# Substitutions in a minibinder against a LysR family regulator

The target was a LysR family transcriptional regulator from Mitsuaria sp. TWR114.

Target sequence: MSLRHARVLLALRDTGNISAAADLLHVTQPAVSKTLAELEQGLGQTLFVRRGRNMQPTPLGRRLLVLAGKLDADLQRPPAMSPRWCAARPARCASVRPTQRSHACCPSRSPR

Starting binder: QEVDFSGYSRDSLESFIREARALLRYLRRMLARSDSPNPRARRIIRSIEDYARGAERALAALD

A model of the two together, with the target as the first chain:
């Protein structure tokens, strides 16, 4: 299971349909459908089923989603690109624990 | 697409390893009932095994 597969599963959980998941991920609907099908065909079981207007995860789908969510947390990067961010919150920009030699965006805080 | 587990806390690493191992046990049982396991199933299992090993290495580095 690649990170691309994990992102598709999470988008389907969050949106409930292939069209909205494709919009969220900025890819085509066939790309979302193909990515889901790769996992389902590989495992020989469905991961999502239609219930009413939305797709819902199966028991296996829920197990994969737990792991996918833990992987996705590693993929998220803090968007600290605004000058207002650094100027206003130097300690938060540093987010790095007090390894004094690490001077990312809070260089003068405590060099030790 | 490698996952860097070095930023995970001990609790997060232990939780990840536990969930990955539980999923692998389930997948291996499910696939053991199949008469013709396909290469895609084995690649999926291998990728999850690789994630678990990466998390285990990171946990060991905290000890």
């Amino acid at each position: 299971m690649s990170l691309r597969h994990a992102r598709v599963l999470l988008a389907l959980r969050d949106t409930g349909n292939i069209s909205a998941a494709a919009d969220l991920l900025h890819v085509t609907q066939p790309a979302v459908s193909k990515t889901l099908a790769e996992l389902e065909q590989g495992l020989g079981q469905t991961l999502f089923v239609r219930r009413g207007r939305n797709m819902q995860p199966t028991p296996l789908g829920r197990r994969l989603l737990v792991l996918a969510g833990k992987l996705d947390a590693d993929l998220q990067r803090p968007p600290a690109m605004s000058p207002r961010w650094c100027a206003a919150r130097p300690a938060r920009c540093a987010s790095v624990r007090p390894t004094q030699r690490s001077h990312a965006c809070c260089p003068s805080r405590s060099p030790r | 697409q490698e996952v860097d587990f070095s930023g995970y806390s001990r609790d997060s690493l232990e939780s990840f390893i536990r969930e990955a191992r539980a999923l692998l046990r389930y997948l291996r049982r499910m696939l053991a009932r199949s008469d013709s396991p396909n290469p895609r199933a084995r690649r999926i299992i291998r990728s999850i095994e690789d994630y678990a090993r990466g998390a285990e290495r990171a946990l060991a580095a905290l000890d």

Nothing was measured in a laboratory: the structures were predicted, and each effect was judged from the computed interface.

Candidate 1. The binder received E2D, S12A, S36N and R40K. Only R40, in its second helix, had made steady contact, hydrogen bonding to target Q41 and resting against G42. The modelled interface improved, and this became the baseline. In the binder's opening loop, D2 now lay against target L3 and hydrogen bonded to its backbone. K40 kept the G42 contact but lost the Q41 bond, while binder N38 gained a bond to the Q41 backbone. A12 grazed target L75, and N36 stayed free. The new backbone bonds may explain the gain, though no substitution was isolated.

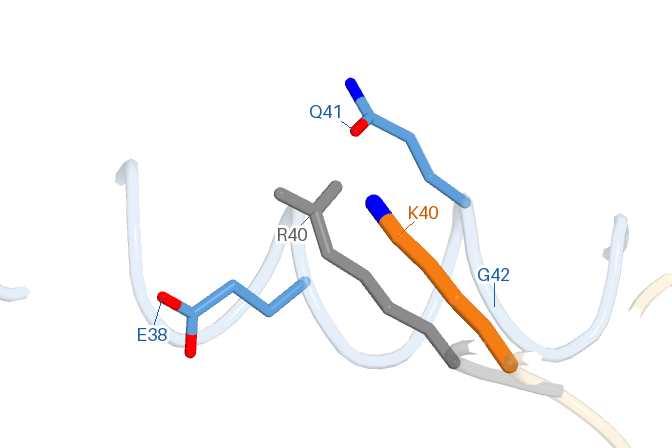
R40K near target E38, Q41 and G42, with the old side chain gray, the new one orange and target residues blue. The close-ups each come from a single predicted structure, whose polar contacts are dashed; only those that persist from model to model count as bonds in the text.

Candidate 2. D2N and Y51G altered the binder's contact with target L3 and a second-helix tyrosine that had bonded to the target's M1 backbone and leaned on L71. The modelled interaction became far weaker, so the baseline stayed. Neither new residue held a steady contact. Glycine offers no side chain for packing and can loosen a helix, which probably compounded the loss at L3.

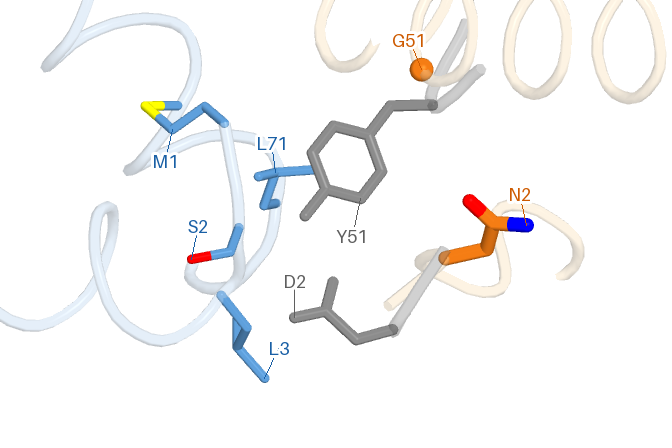
Y51G and D2N with target M1, S2, L3 and L71.

Candidate 3. D11E and A22G changed two residues in the binder's first helix, neither in steady contact with the target. The result was expected to be a stronger binder, and both were carried forward. E11 remained free and G22 brushed target R63, while binder A20 and Y26 lost their packing against target L67 and R63, respectively. These contacts did not clearly explain the gain, although removing a methyl group may have made room for R63.

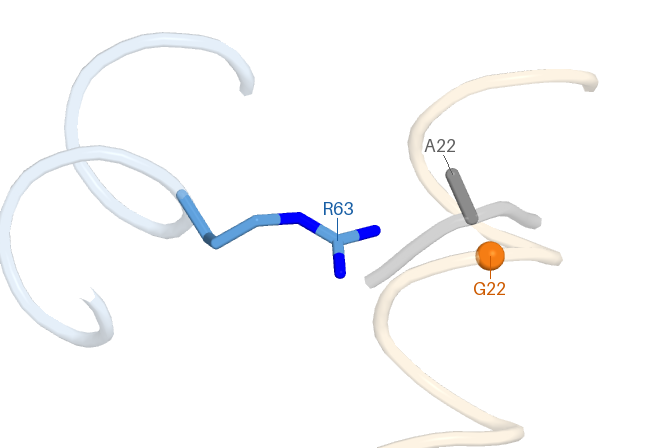
A22G beside target R63.

Candidate 4. F16M, Y26M, M30I and I44V came together. Along the binder's first helix, F16 had touched target L67, K70 and L71, Y26 had touched L60, and M30 had touched L43 and Q45. Second-helix I44 had sat against target L39, G42 and L43. The modelled interface deteriorated sharply, and the set was dropped. The binder could no longer be placed reliably. Every replacement was hydrophobic, which suggested that this leucine-rich surface also required particular shapes.

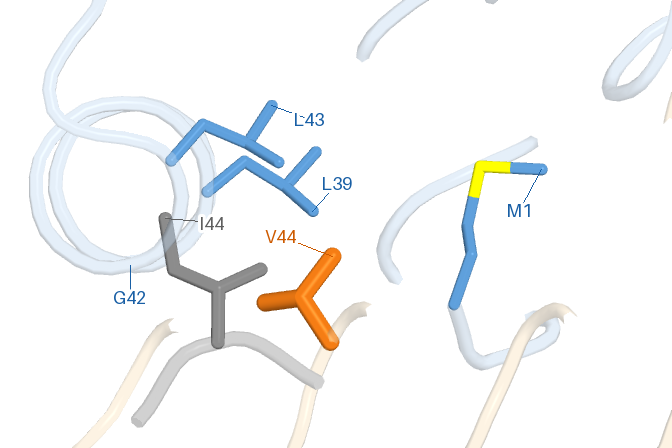
I44V among target M1, L39, G42 and L43.

Candidate 5. G7K and D35G replaced binder loop residues with no lasting target contact. The modelled interaction got stronger, making this the baseline. K7 only skimmed target L75, and G35 found no steady partner, so their contacts explained little. Altered loop flexibility or a more positive overall charge might have contributed.

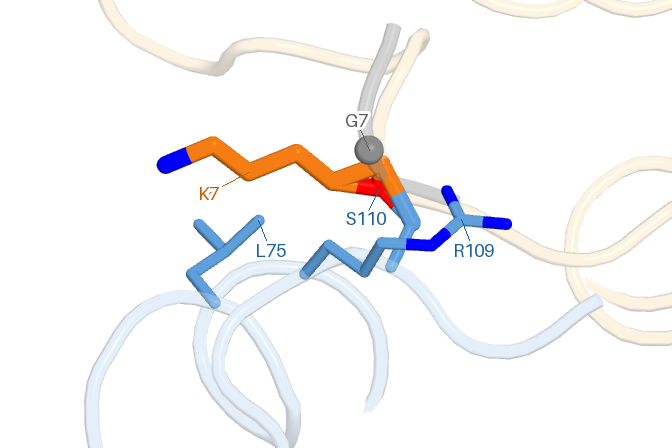
G7K with target L75, R109 and S110.

Candidate 6. The substitutions were K7P, A20E, Y26H and M30L. Binder K7 and A20 had lightly touched target L75 and L67, respectively; Y26 had met target L60, and M30 both Q45 and L60. This candidate was expected to be a much weaker binder and was set aside. Its position on the target was uncertain. A charged glutamate beside nonpolar L67 was one plausible cause, but the other changes could have mattered too.

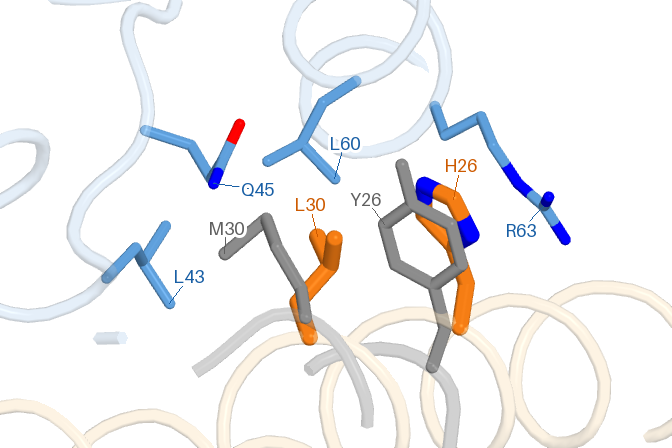
M30L and Y26H with target L43, Q45, L60 and R63.

Candidate 7. D2N and Y8F both fell in the binder's opening loop, where D2 had engaged target L3 and Y8 had hydrogen bonded to the backbone of target K70 and L71. The modelled interface deteriorated, leaving the baseline unchanged. N2 again made no steady contact, and F8 rested on target D74 without those bonds. Phenylalanine lacks tyrosine's hydroxyl, which likely explained their loss, though either substitution could have driven the outcome.

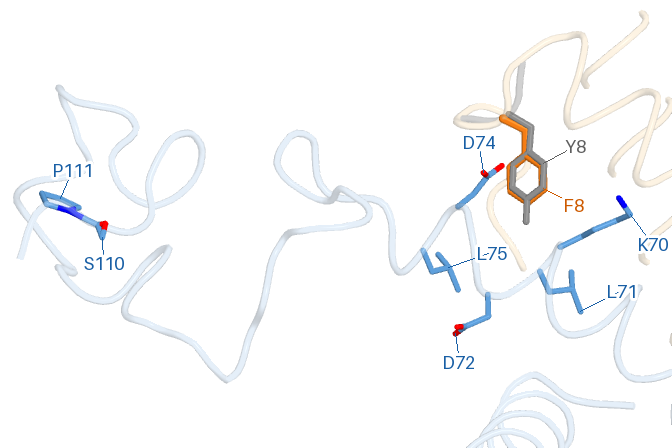
Y8F with target K70, L71, D74 and L75.

Candidate 8. L23E and Y51L changed one residue in each binder helix. L23 had nestled against target L64 and L67, while Y51 had bridged target M1 and L71. A far weaker modelled interaction followed, and neither was kept. E23 formed a salt bridge with target R63 and still touched L67, but left L64. L51 retained only L71. Binder E19 lost its own salt bridge to R63, and G22 and Y8 lost hydrogen bonds to target R63 and K70, respectively. The new charge pair may simply have displaced existing interactions, at the cost of hydrophobic packing.

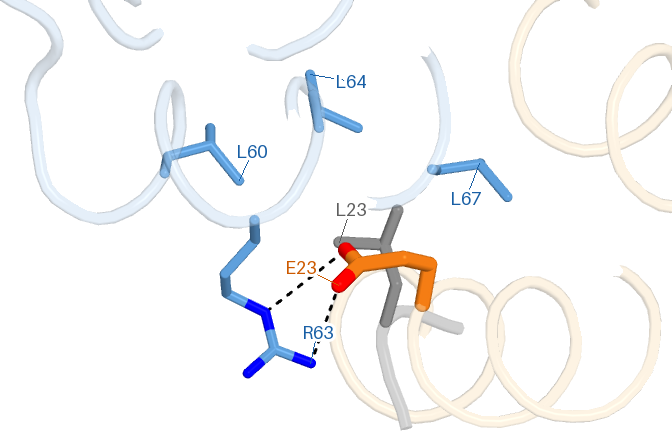
L23E with target L60, R63, L64 and L67.

Candidate 9. D2L was paired with F16N. Binder D2 had bonded to target L3, and the F16 ring had covered target L67, K70 and L71. The modelled interface deteriorated greatly, and the baseline stood. No dependable bound arrangement emerged. A small polar asparagine would cover those leucines poorly, and leucine at position 2 could offer no side-chain hydrogen bond, so both were suspects.

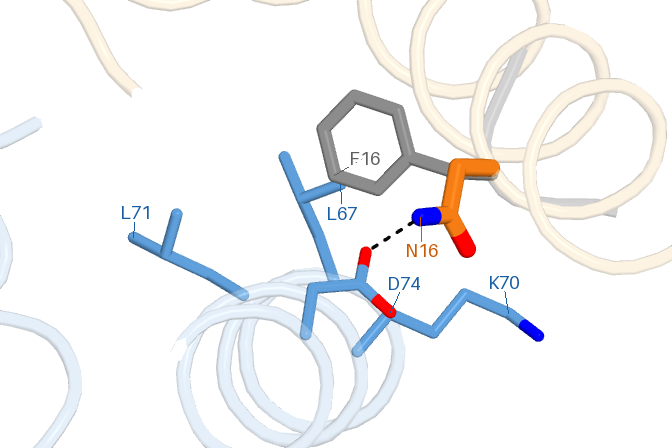
F16N with target L67, K70, L71 and D74.

Candidate 10. S6K and L27K added lysines to the binder. Loop residue S6 had no steady partner, and first-helix L27 had only grazed target L43 and L60. Much weaker binding was predicted, and the pair was discarded. The binder's placement was too uncertain to assign contacts. Despite its light touch, L27 may have occupied a nonpolar space, at the interface or between the binder's helices, that tolerated charge badly.

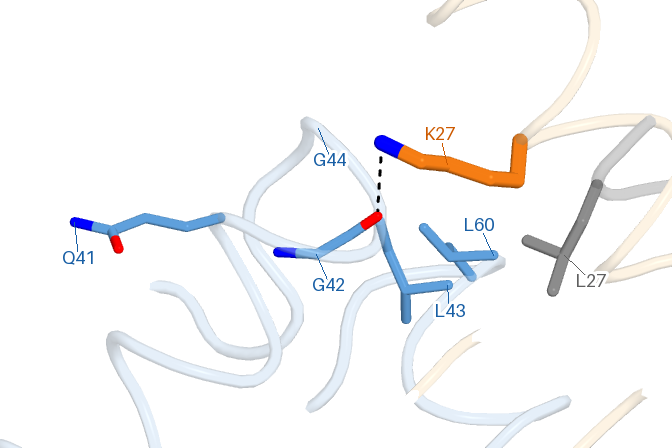
L27K with target G42, L43 and L60.

Candidate 11. This combined Y8W, E19H, K40P and Y51M. The binder's tyrosines had bonded to the target backbone, Y8 at K70 and L71 and Y51 at M1. First-helix E19 had paired with target R63 and lain along V66, L67 and K70, while K40 had touched target G42. The modelled interaction weakened severely, and none was retained. W8 and M51 still packed against the target but made no hydrogen bonds, H19 kept only V66 and K70, and P40 scarcely reached G42. Binder G22 also lost its R63 bond. Packing apparently could not make up for the missing polar interactions.

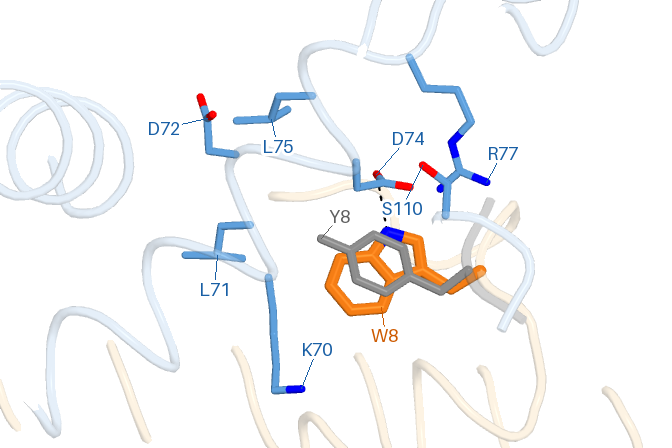
Y8W with target K70, L71, D74 and R77.

Candidate 12. F16L, E19D, L23T and L27R all lay in the binder's first helix. F16, E19 and L23 had together covered the target helix from R63 to L71, while L27 had brushed target L43 and L60. The candidate was expected to be a far weaker binder and went no further. Its bound position could not be trusted. Three smaller side chains probably left the target less well covered, and position 27 again carried a charge near leucines.

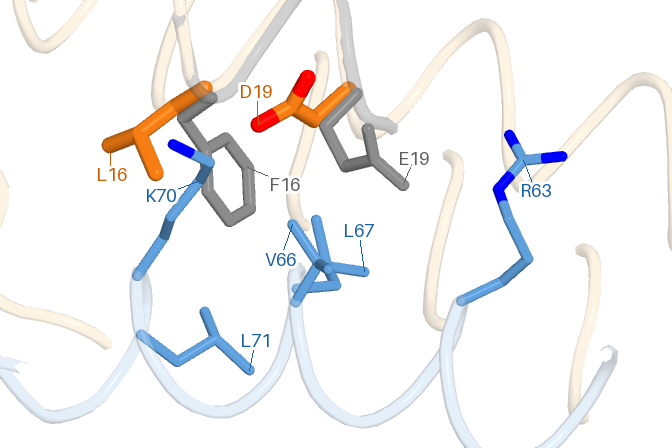
E19D and F16L, laid onto the baseline's pose, with target R63, V66, L67, K70 and L71.

Candidate 13. R10E and Y51F changed a first-helix binder residue without steady contacts and the tyrosine that had spanned target M1 and L71. The modelled interface deteriorated, so the baseline remained. E10 stayed free, while F51 touched target S2 and L71 but lacked the M1 backbone bond. This pointed to a role for the hydroxyl, although the charge reversal at position 10 could not be excluded.

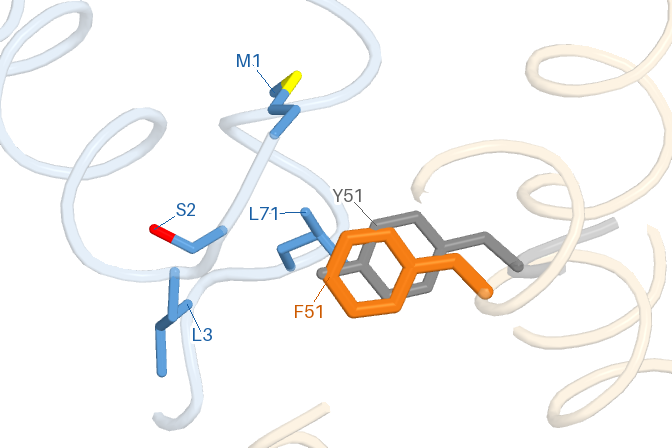
Y51F with target M1, S2, L3 and L71.

Candidate 14. N38Y and S47M replaced binder residues that had hydrogen bonded to the target backbone: N38, in the loop between the helices, to G42, and second-helix S47 to M1. The modelled interaction got much weaker, and both were rejected. Y38 lay against target L43 and G44, and M47 still touched M1, but neither bond survived. The bonds from binder Y8 to target K70 and from G22 to R63 also vanished, suggesting that the added bulk had shifted the binder.

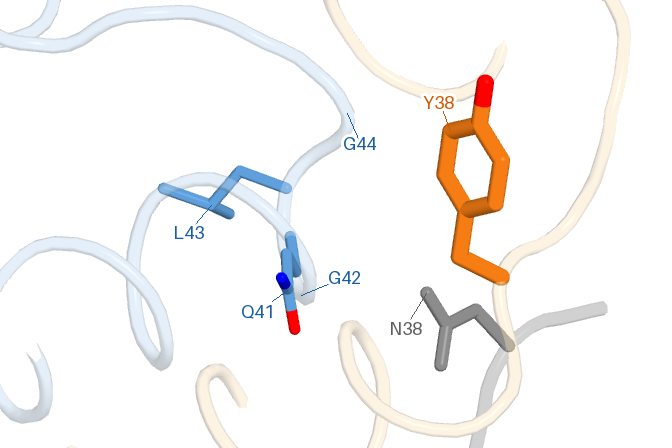
N38Y with target Q41, G42, L43 and G44.

Candidate 15. R10A accompanied L23I. Binder R10 had no steady partner, whereas L23 had rested on target L64 and L67. A weaker binder was predicted, and the baseline was kept. A10 stayed free. I23 held both leucines and added target R63, and binder L27 settled onto target L43, but the bond between the binder's G22 backbone and R63 disappeared. Isoleucine branches nearer the backbone and may have crowded R63. However, both candidates that replaced R10 fared worse, so that arginine might also have mattered.

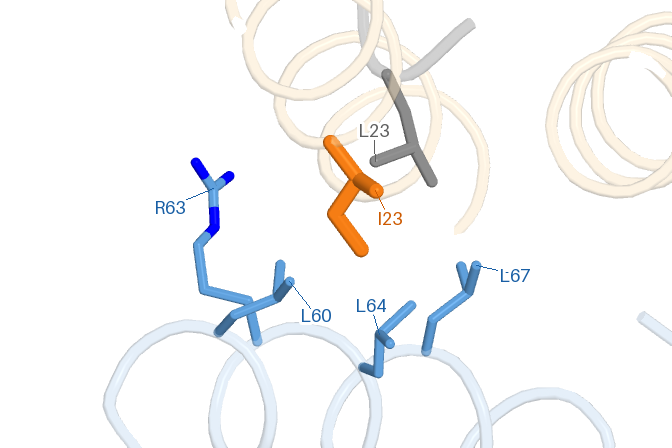
L23I with target L60, R63, L64 and L67.

Candidate 16. Y8W and M30F enlarged two binder side chains. Y8 had bonded to the backbone of target K70 and L71, and M30 had touched target Q45 and L60. The modelled interface deteriorated, and neither was adopted. W8 lay against target K70 and D74, trading the backbone bonds for a bond to D74, while F30 kept only Q45. The new bond seemingly did not offset those losses.

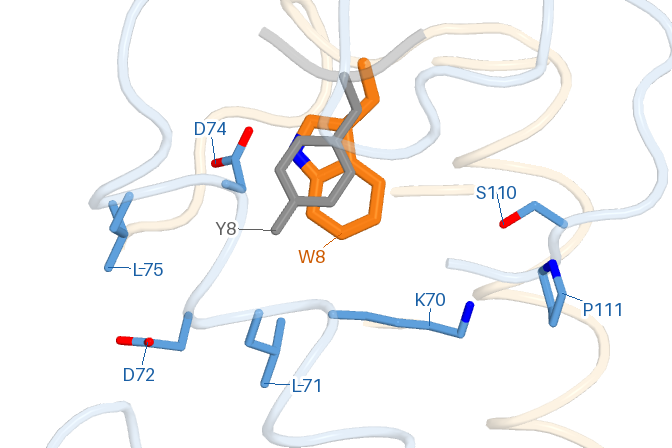
Y8W with target K70, L71, D74 and L75.

The best design was candidate 5, carrying E2D, G7K, D11E, S12A, A22G, D35G, S36N and R40K. Its interface was confidently predicted, and it was expected to be a far stronger binder than the starting design.

Final binder: QDVDFSKYSREALESFIREARGLLRYLRRMLARSGNPNPKARRIIRSIEDYARGAERALAALD

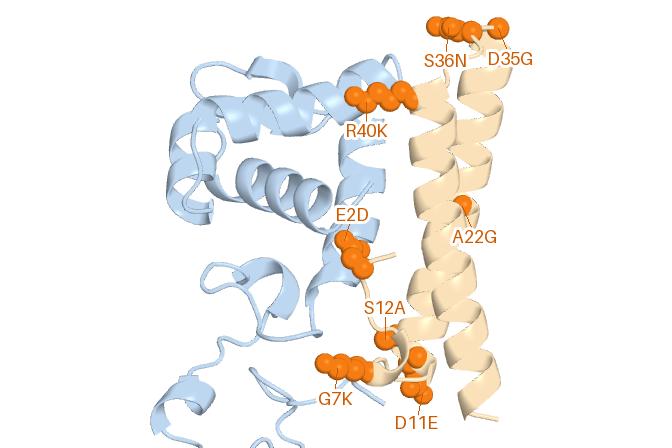
The final complex, with the target pale blue, the binder pale orange and side chains that differ from the start as orange spheres.

The predictions favored a closely fitted hydrophobic face. Binder F16, L23, Y26, M30 and I48 covered the target's row of L60, L64, L67 and L71, while I44 met target L39 and L43. Around that face, they favored side chains able to hydrogen bond to the target backbone: aspartate at binder position 2, tyrosines at 8 and 51, asparagine at 38 and serine at 47. Binder S15 bonded to target K70, and target R63 was best served by glutamate at 19 and glycine at 22.

The predictions disfavored charge at binder positions 20, 23 and 27, smaller residues at 16, bulk at 38 and 47, and replacement of Y8 or Y51, even by another aromatic residue. Because substitutions always came in groups, each of these preferences remained an inference. Every modelled gain left the main hydrophobic contact residues in place and changed the positions around them.